Student: A methionine sits midway along a strand at this site on SecB, the preprotein translocase subunit from Halanaerobium. The target sequence is: METINFKDSIIELKNVEYKNIGISQDIIDDIEKDKEFSIEMKTEDNYKIQELNENHVTLEYKRKKYFIPESFYEIEIIVTINYNLECEDPDLDEVKEDIDKNKKQLLLPASTQASLLIAQLTNVDTNKIPDFDPPFYKG

The starting minibinder is: HLGEEYLLMRETVRFRFIPEGDRVRIVVTLRIAYGNGEEADEDDEDDADVSEAELSFTGNAEDRLNSAVLRKMMRVVRELYPLV

Here is the predicted structure of the unmutated complex.
Amino acid sequence: METINFKDSIIELKNVEYKNIGISQDIIDDIEKDKEFSIEMKTEDNYKIQELNENHVTLEYKRKKYFIPESFYEIEIIVTINYNLECEDPDLDEVKEDIDKNKKQLLLPASTQASLLIAQLTNVDTNKIPDFDPPFYKG
Amino acid sequence: HLGEEYLLMRETVRFRFIPEGDRVRIVVTLRIAYGNGEEADEDDEDDADVSEAELSFTGNAEDRLNSAVLRKMMRVVRELYPLV
């Protein structure tokens, strides 16, 4: 009957990777030949439970942003968020279920940081139009 | 289990550039897939099957479009046609 509470979040920026890739030669060739071409901009969000014990949960949030064909940039942001568990002798399987059911809420501080950082990185690197993606996409 | 990585979301914005004389037609398609490969509890709201929402529209590069997608399109346009 104990309610599992996730308290006192601590956020750590673990990794920031930015690669300047330029423009794919295939795209340059198509532009020069006045041909049709396509570019895909992809954003991928992933998470994992990095640590889970009776007192502590560490979640890892990862956002990748890149283009196909490889062009412009490739960005990877990894943020961890740590919570204290306020529950005596929690059932770890039940904690995992609670994390899965509340993952957007639990990850929001981390995904917000990733959103802001990507916008900052893309604002100063190229044409001063930042790539701002929301912390979480609504379906 | 611990250490296993789960997909939350994958967004793909496809820009198709179609030359038309002195203009370029841009067709933008948006796809969003949620939560691949997780089958634990298919009955609740967070029990996400992979979903795809596709939005296609046609606009000239200088036509007014209202959305975050338009800003992404303008970013790509400025990278490819830097004279503007």

Tutor: That is the target's Met41, on the strand that pairs with the binder's first strand. Every structure and outcome here is predicted, and no binding has been measured. Each round mutates the baseline, the best binder so far.

Student: Do Glu11 to Gln, Met74 to Tyr and Glu79 to Met make a stronger partner?

Tutor: No, a predicted equivalent. Gln11 replaces like-charge crowding at target Asp133 with a hydrogen bond. Tyr74 leaves target Ile129 for Met41 and Asp133, while Met79 loses target Phe72. Gains and losses may cancel.

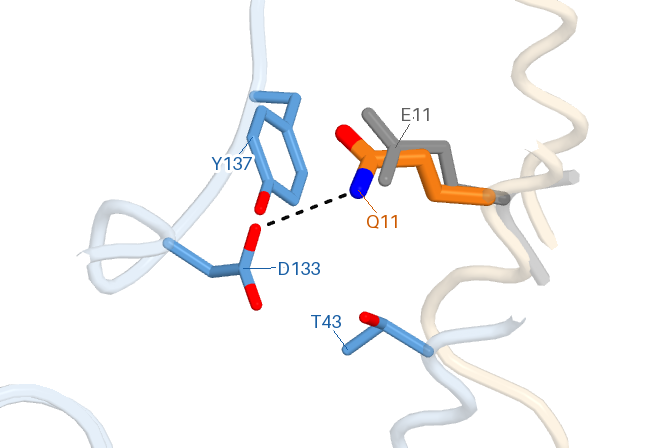
Glu11 to Gln near target Thr43, Asp133 and Tyr137, with the old side chain gray, the new orange and the target blue. Dashes in these pictures mark polar contacts in a single prediction; the discussion ignores those that don't recur across predictions.

Student: Do Glu11 to Asp and Thr12 to Ser leave binding intact?

Tutor: Yes, essentially untouched in the prediction. The shorter Asp11 hydrogen-bonds to target Thr43 instead of Tyr137, and Ser12 to Glu40 instead of Lys42. The pose shifts, but position 11 keeps its backbone pairing.

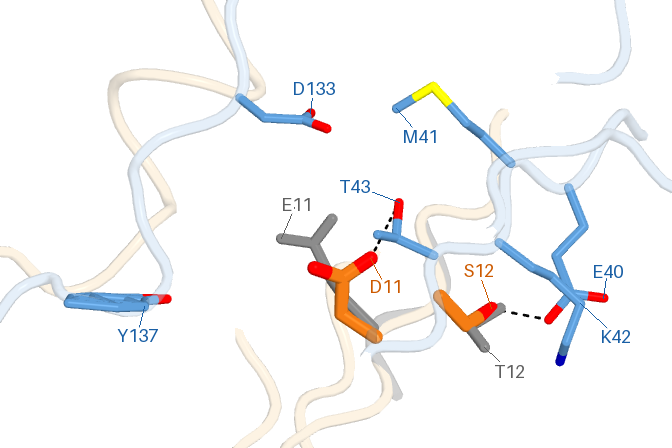
Glu11 to Asp and Thr12 to Ser near target Glu40, Lys42 and Thr43.

Student: Do Leu8 to Lys and Leu80 to Arg cost affinity?

Tutor: No, predicted affinity is preserved. Both leucines give up hydrophobic packing as the pose shifts. Lys8 touches only target Asn46, while Arg80 keeps target Ile31 and forms a possibly compensating salt bridge with Asp34.

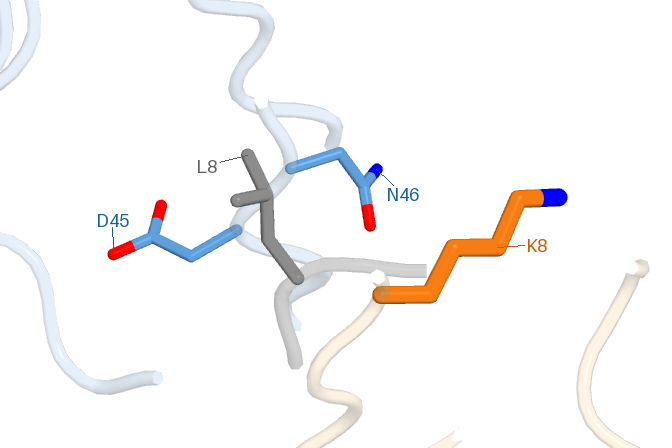
Leu8 to Lys near target Asp45 and Asn46, with the old binder overlaid.

Student: If the binder carried Glu38 to Ile and Arg75 to Leu, would binding strengthen?

Tutor: No, predicted binding stays about the same. Glu38 hardly reaches the target anyway. Leu75 loses the arginine's contacts with target Tyr73 and Ile129, but in the shifted pose binder Leu70 picks up Ile129.

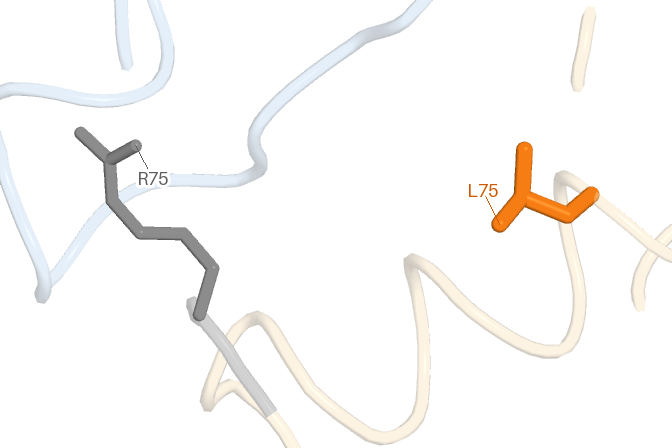
Arg75 to Leu, with the old binder overlaid and no target residue nearby.

Student: Will Thr12 to Met, Lys72 to Ile and Arg75 to Leu bind worse?

Tutor: No, about equally in the model. Met12 still lies against target Glu40 and Lys42, without the hydrogen bond. Both helix positions disengage, removing a salt bridge to target Asp133 but also a likely repulsion from Lys65.

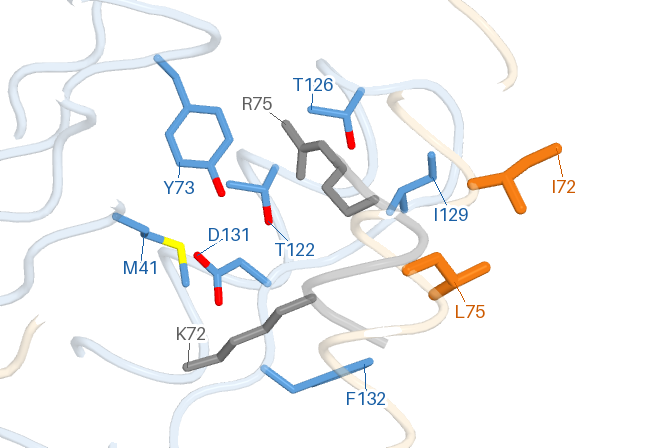
Lys72 to Ile and Arg75 to Leu near target Met41, Tyr73 and Ile129.

Student: Do Glu5 to His, Arg10 to Met and Phe15 to Lys give a stronger partner?

Tutor: No, a far weaker one is predicted, with no reliable placement. In the baseline, Glu5 and Arg10 form salt bridges with target Lys62 and Glu44, and Phe15 pairs with Ile39's backbone. Lysine may suit that hydrophobic neighborhood poorly, but no mutation is isolated.

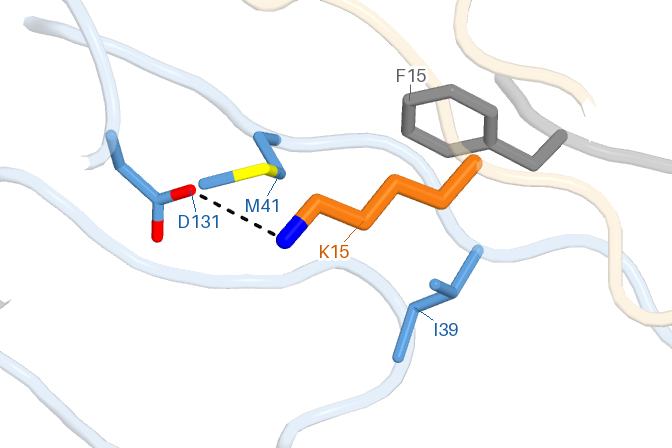
Phe15 to Lys near target Ile39, Met41 and Asp131.

Student: Does binding survive Asp41 to Thr, Arg75 to Leu and Arg78 to Met?

Tutor: Yes, essentially unchanged in the model. Binder position 41 stays out of contact, Leu75 again disengages, and Met78 trades target Ile129 for Phe132. Neither arginine seems essential.

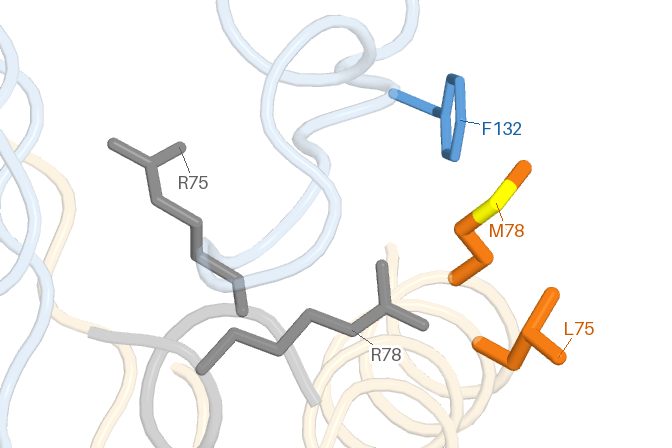
Arg75 to Leu and Arg78 to Met near target Phe132, with the old binder overlaid.

Student: Is affinity lost with His1 to Asp, Glu79 to Val and Leu80 to Glu?

Tutor: No, computed affinity holds. Position 1 still only grazes target Lys96. Val79 loses target Phe72, and Glu80 abandons a hydrophobic patch including Ile31, Phe37 and Ile39. The pose shifts and binder Ala61 reaches Phe37, perhaps offsetting this.

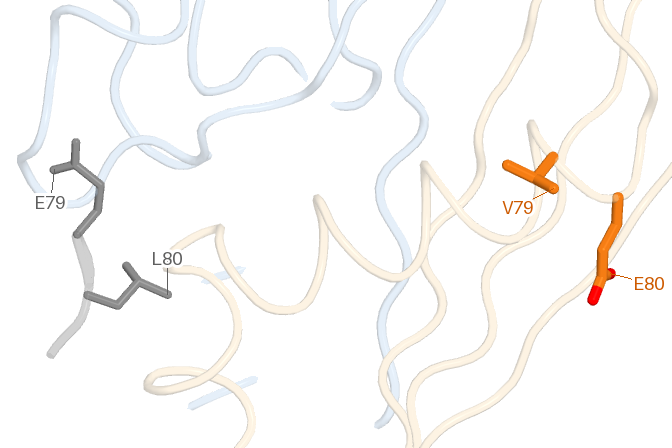
Glu79 to Val and Leu80 to Glu, with the old binder overlaid and no target residue nearby.

Student: Would Ser67 to Pro and Arg71 to Val strengthen binding?

Tutor: Yes, it is predicted to strengthen, and this becomes the baseline. Ser67 makes no lasting contact, whereas Pro67 rests against target Phe72 and Tyr73. Val71 meets target Asp131, where the arginine only brushed Ile129. Compact nonpolar side chains may seat the helix better in the shifted pose, though the credit is shared.

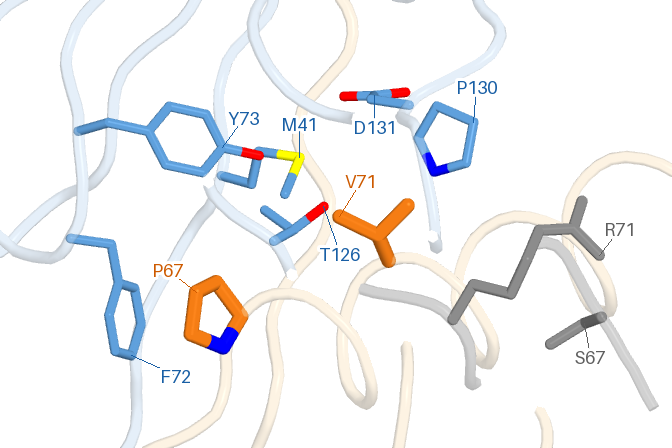
Ser67 to Pro and Arg71 to Val near target Phe72, Tyr73 and Asp131, with the old binder overlaid.

Student: Will Gly3 to Met, Phe17 to Leu and Leu83 to Tyr bind worse?

Tutor: Yes, worse in the prediction. Met3 loses the backbone hydrogen bond to target Ile49, and the smaller Leu17 keeps target Phe37 but loses Ile39. Tyr83 loses a faint touch on target Lys138. Weaker strand anchoring is a plausible cause.

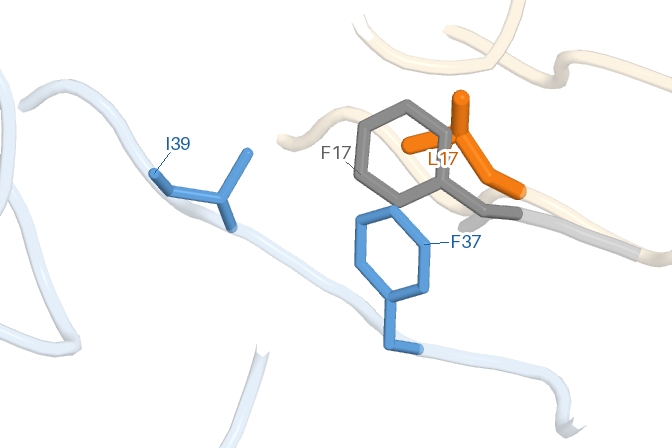
Phe17 to Leu near target Phe37 and Ile39.

Student: Do Leu2 to Arg and Leu8 to Asn make a stronger partner?

Tutor: No, an equivalent one is expected. Arg2 leaves target Ile49. Asn8 loses packing on target Tyr47, Tyr61 and Leu107, but keeps its backbone bond to Asp45. Binder Gly3's hydrogen bond and Glu5's salt bridge also vanish, so neither seems indispensable.

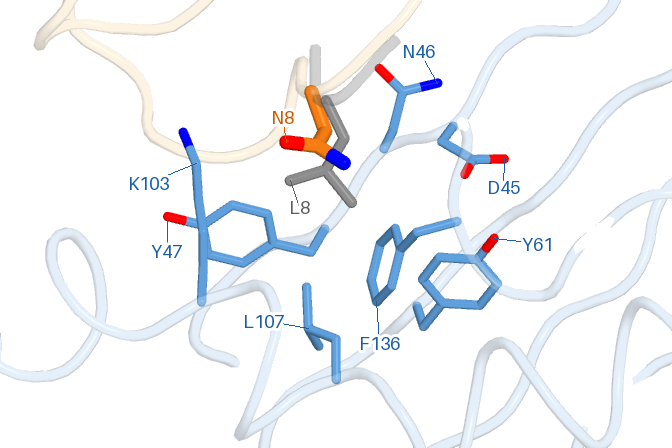
Leu8 to Asn near target Asp45, Tyr47, Tyr61 and Leu107.

Student: Do Glu5 to Ala and Leu8 to Arg leave binding intact?

Tutor: No, they impair predicted binding. Ala5 cannot bridge to target Lys62, and Arg8 loses both its packing and its backbone bond to Asp45. The strand end may be fraying, but Lys8 loses that bond harmlessly on the earlier baseline, so the contacts don't fully explain this.

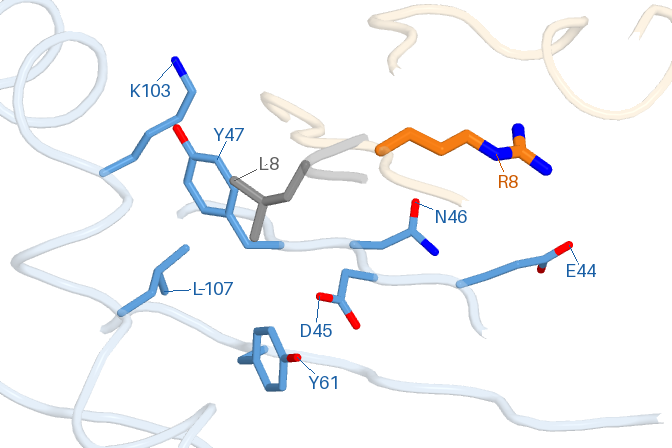
Leu8 to Arg near target Asp45, Tyr47 and Lys103.

Student: Do Pro67 to Met and Leu83 to Glu lose affinity?

Tutor: No, modelled affinity is preserved. Met67 keeps target Phe72 and swaps Tyr73 for Phe67 and Thr126, while Glu83 settles against target Lys138. Position 67 apparently accepts another nonpolar side chain.

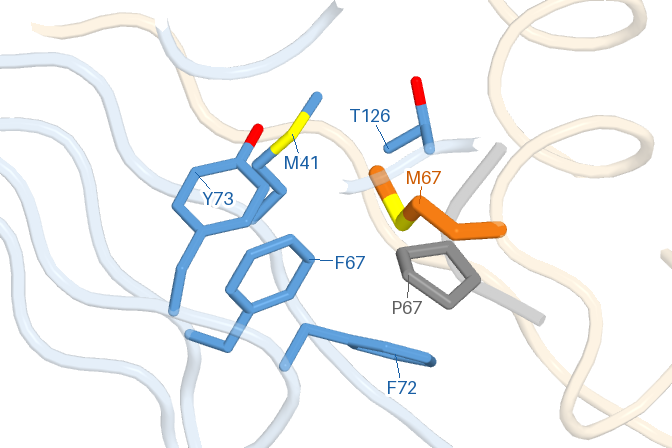
Pro67 to Met near target Phe67, Phe72, Tyr73 and Thr126.

Student: With Leu7 to Asn, Tyr34 to Arg and Tyr81 to Arg, would binding get stronger?

Tutor: Yes, stronger in the prediction, so all three join the baseline. Asn7 turns glancing contacts into hydrogen bonds with target Asn46 and the Asp45 backbone. Unlike the unengaged tyrosine, Arg81 forms a salt bridge with target Asp131, bonds to Asp133's backbone and lies against Pro134 and Pro135. These gains probably outweigh Arg34's lost hydrogen bond and the arginines' proximity to target Lys138 and Lys65.

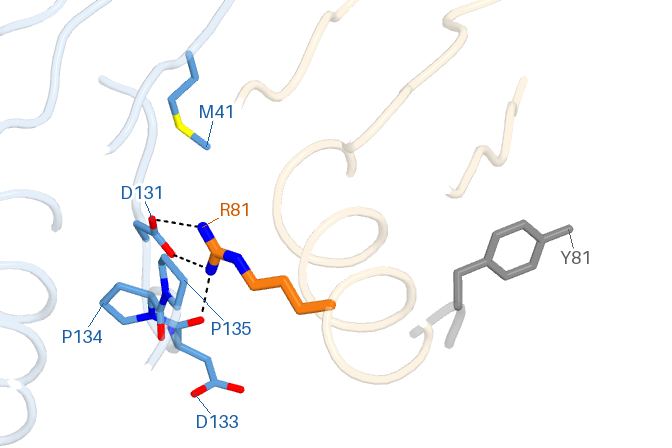
Tyr81 to Arg near target Asp131, Asp133, Pro134 and Pro135, with the old binder overlaid.

Student: Will Glu4 to Val, Met9 to Arg and Glu11 to Thr bind worse?

Tutor: No, about equally by prediction. Position 4 stays peripheral. Arg9 gains a salt bridge with target Asp45 and a bond to Pro134's backbone, but approaches the like-charged Arg63. Thr11 loses target Pro135 while keeping its strand pairing.

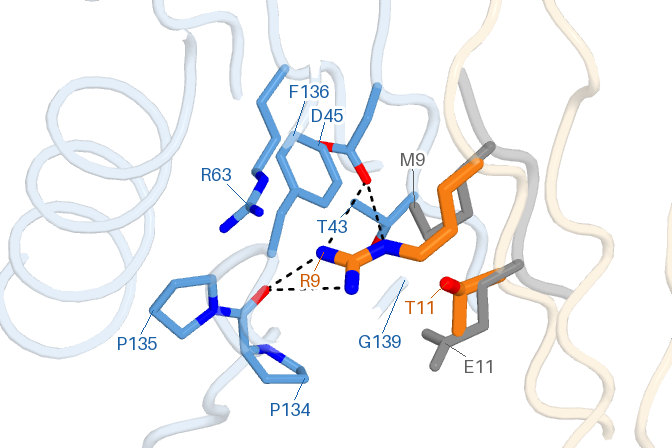
Met9 to Arg and Glu11 to Thr near target Thr43, Asp45 and Arg63.

Student: Do Met9 to Arg and Glu11 to Thr make a stronger partner alongside Arg23 to Leu?

Tutor: No, a predicted equivalent. Position 23 is out of contact either way. Arg9 again sits between target Asp45 and Arg63, so attraction and repulsion may balance.

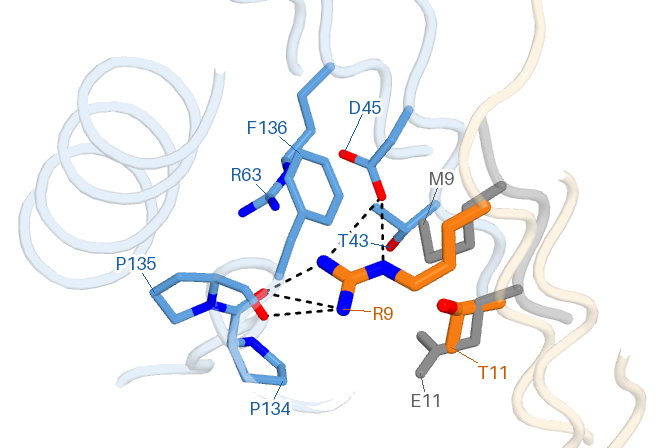
Met9 to Arg and Glu11 to Thr near target Asp45, Arg63 and Pro135.

Student: Does binding survive Glu11 to Ile, Met74 to Leu and Arg81 to Ala intact?

Tutor: No, predicted binding suffers. Ile11 keeps its pairing and packs against target Thr43 and Tyr137. Leu74 retains target Met41 but loses Ile129 through Asp131, and Ala81 loses all the arginine's contacts. Releasing that loop is the likeliest cause.

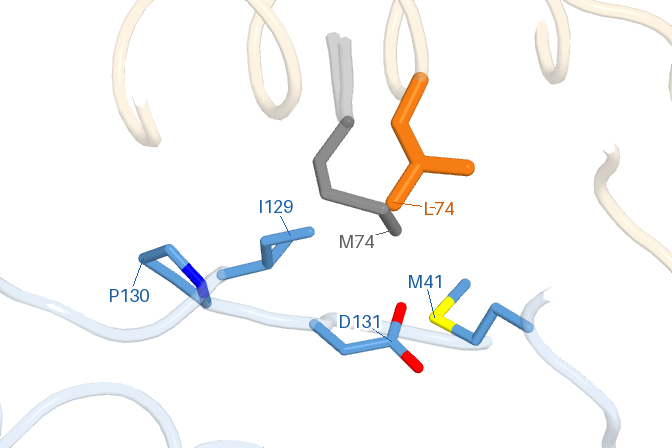
Met74 to Leu near target Met41, Ile129, Pro130 and Asp131.

Student: Which design comes out best?

Tutor: The one carrying Leu7 to Asn, Tyr34 to Arg, Ser67 to Pro, Arg71 to Val and Tyr81 to Arg, predicted to bind far better than the start: HLGEEYNLMRETVRFRFIPEGDRVRIVVTLRIARGNGEEADEDDEDDADVSEAELSFTGNAEDRLNPAVLVKMMRVVRELRPLV

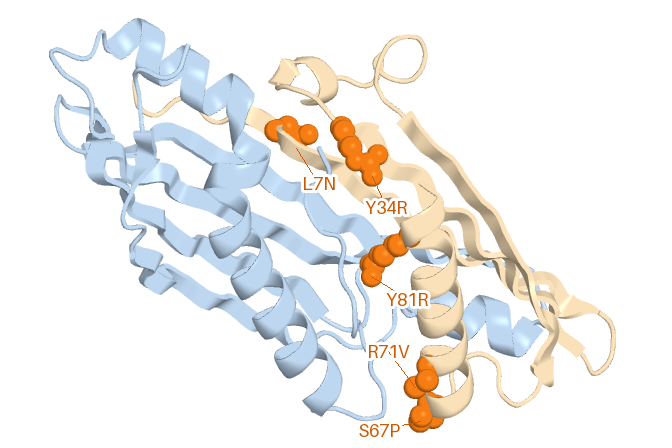
The final complex, with the target pale blue, the binder pale orange and changed side chains as orange spheres.

Student: What does this target want from a binder?

Tutor: The predictions favor a binder strand, roughly positions 6 to 17, paired with target Phe37 through Tyr47. They keep phenylalanine at 15 and 17 and a hydrogen-bonding asparagine at 7, while position 11 tolerates variety. On the helix, they favor nonpolar residues at 67 and 71, methionine at 74 spanning target Met41 and the Ile129 loop, and arginine at 81 for target Asp131. They disfavor lysine at 15, arginine at 8, and shorter side chains at 17, 74 and 81, though each of these preferences comes from mutations made in combination.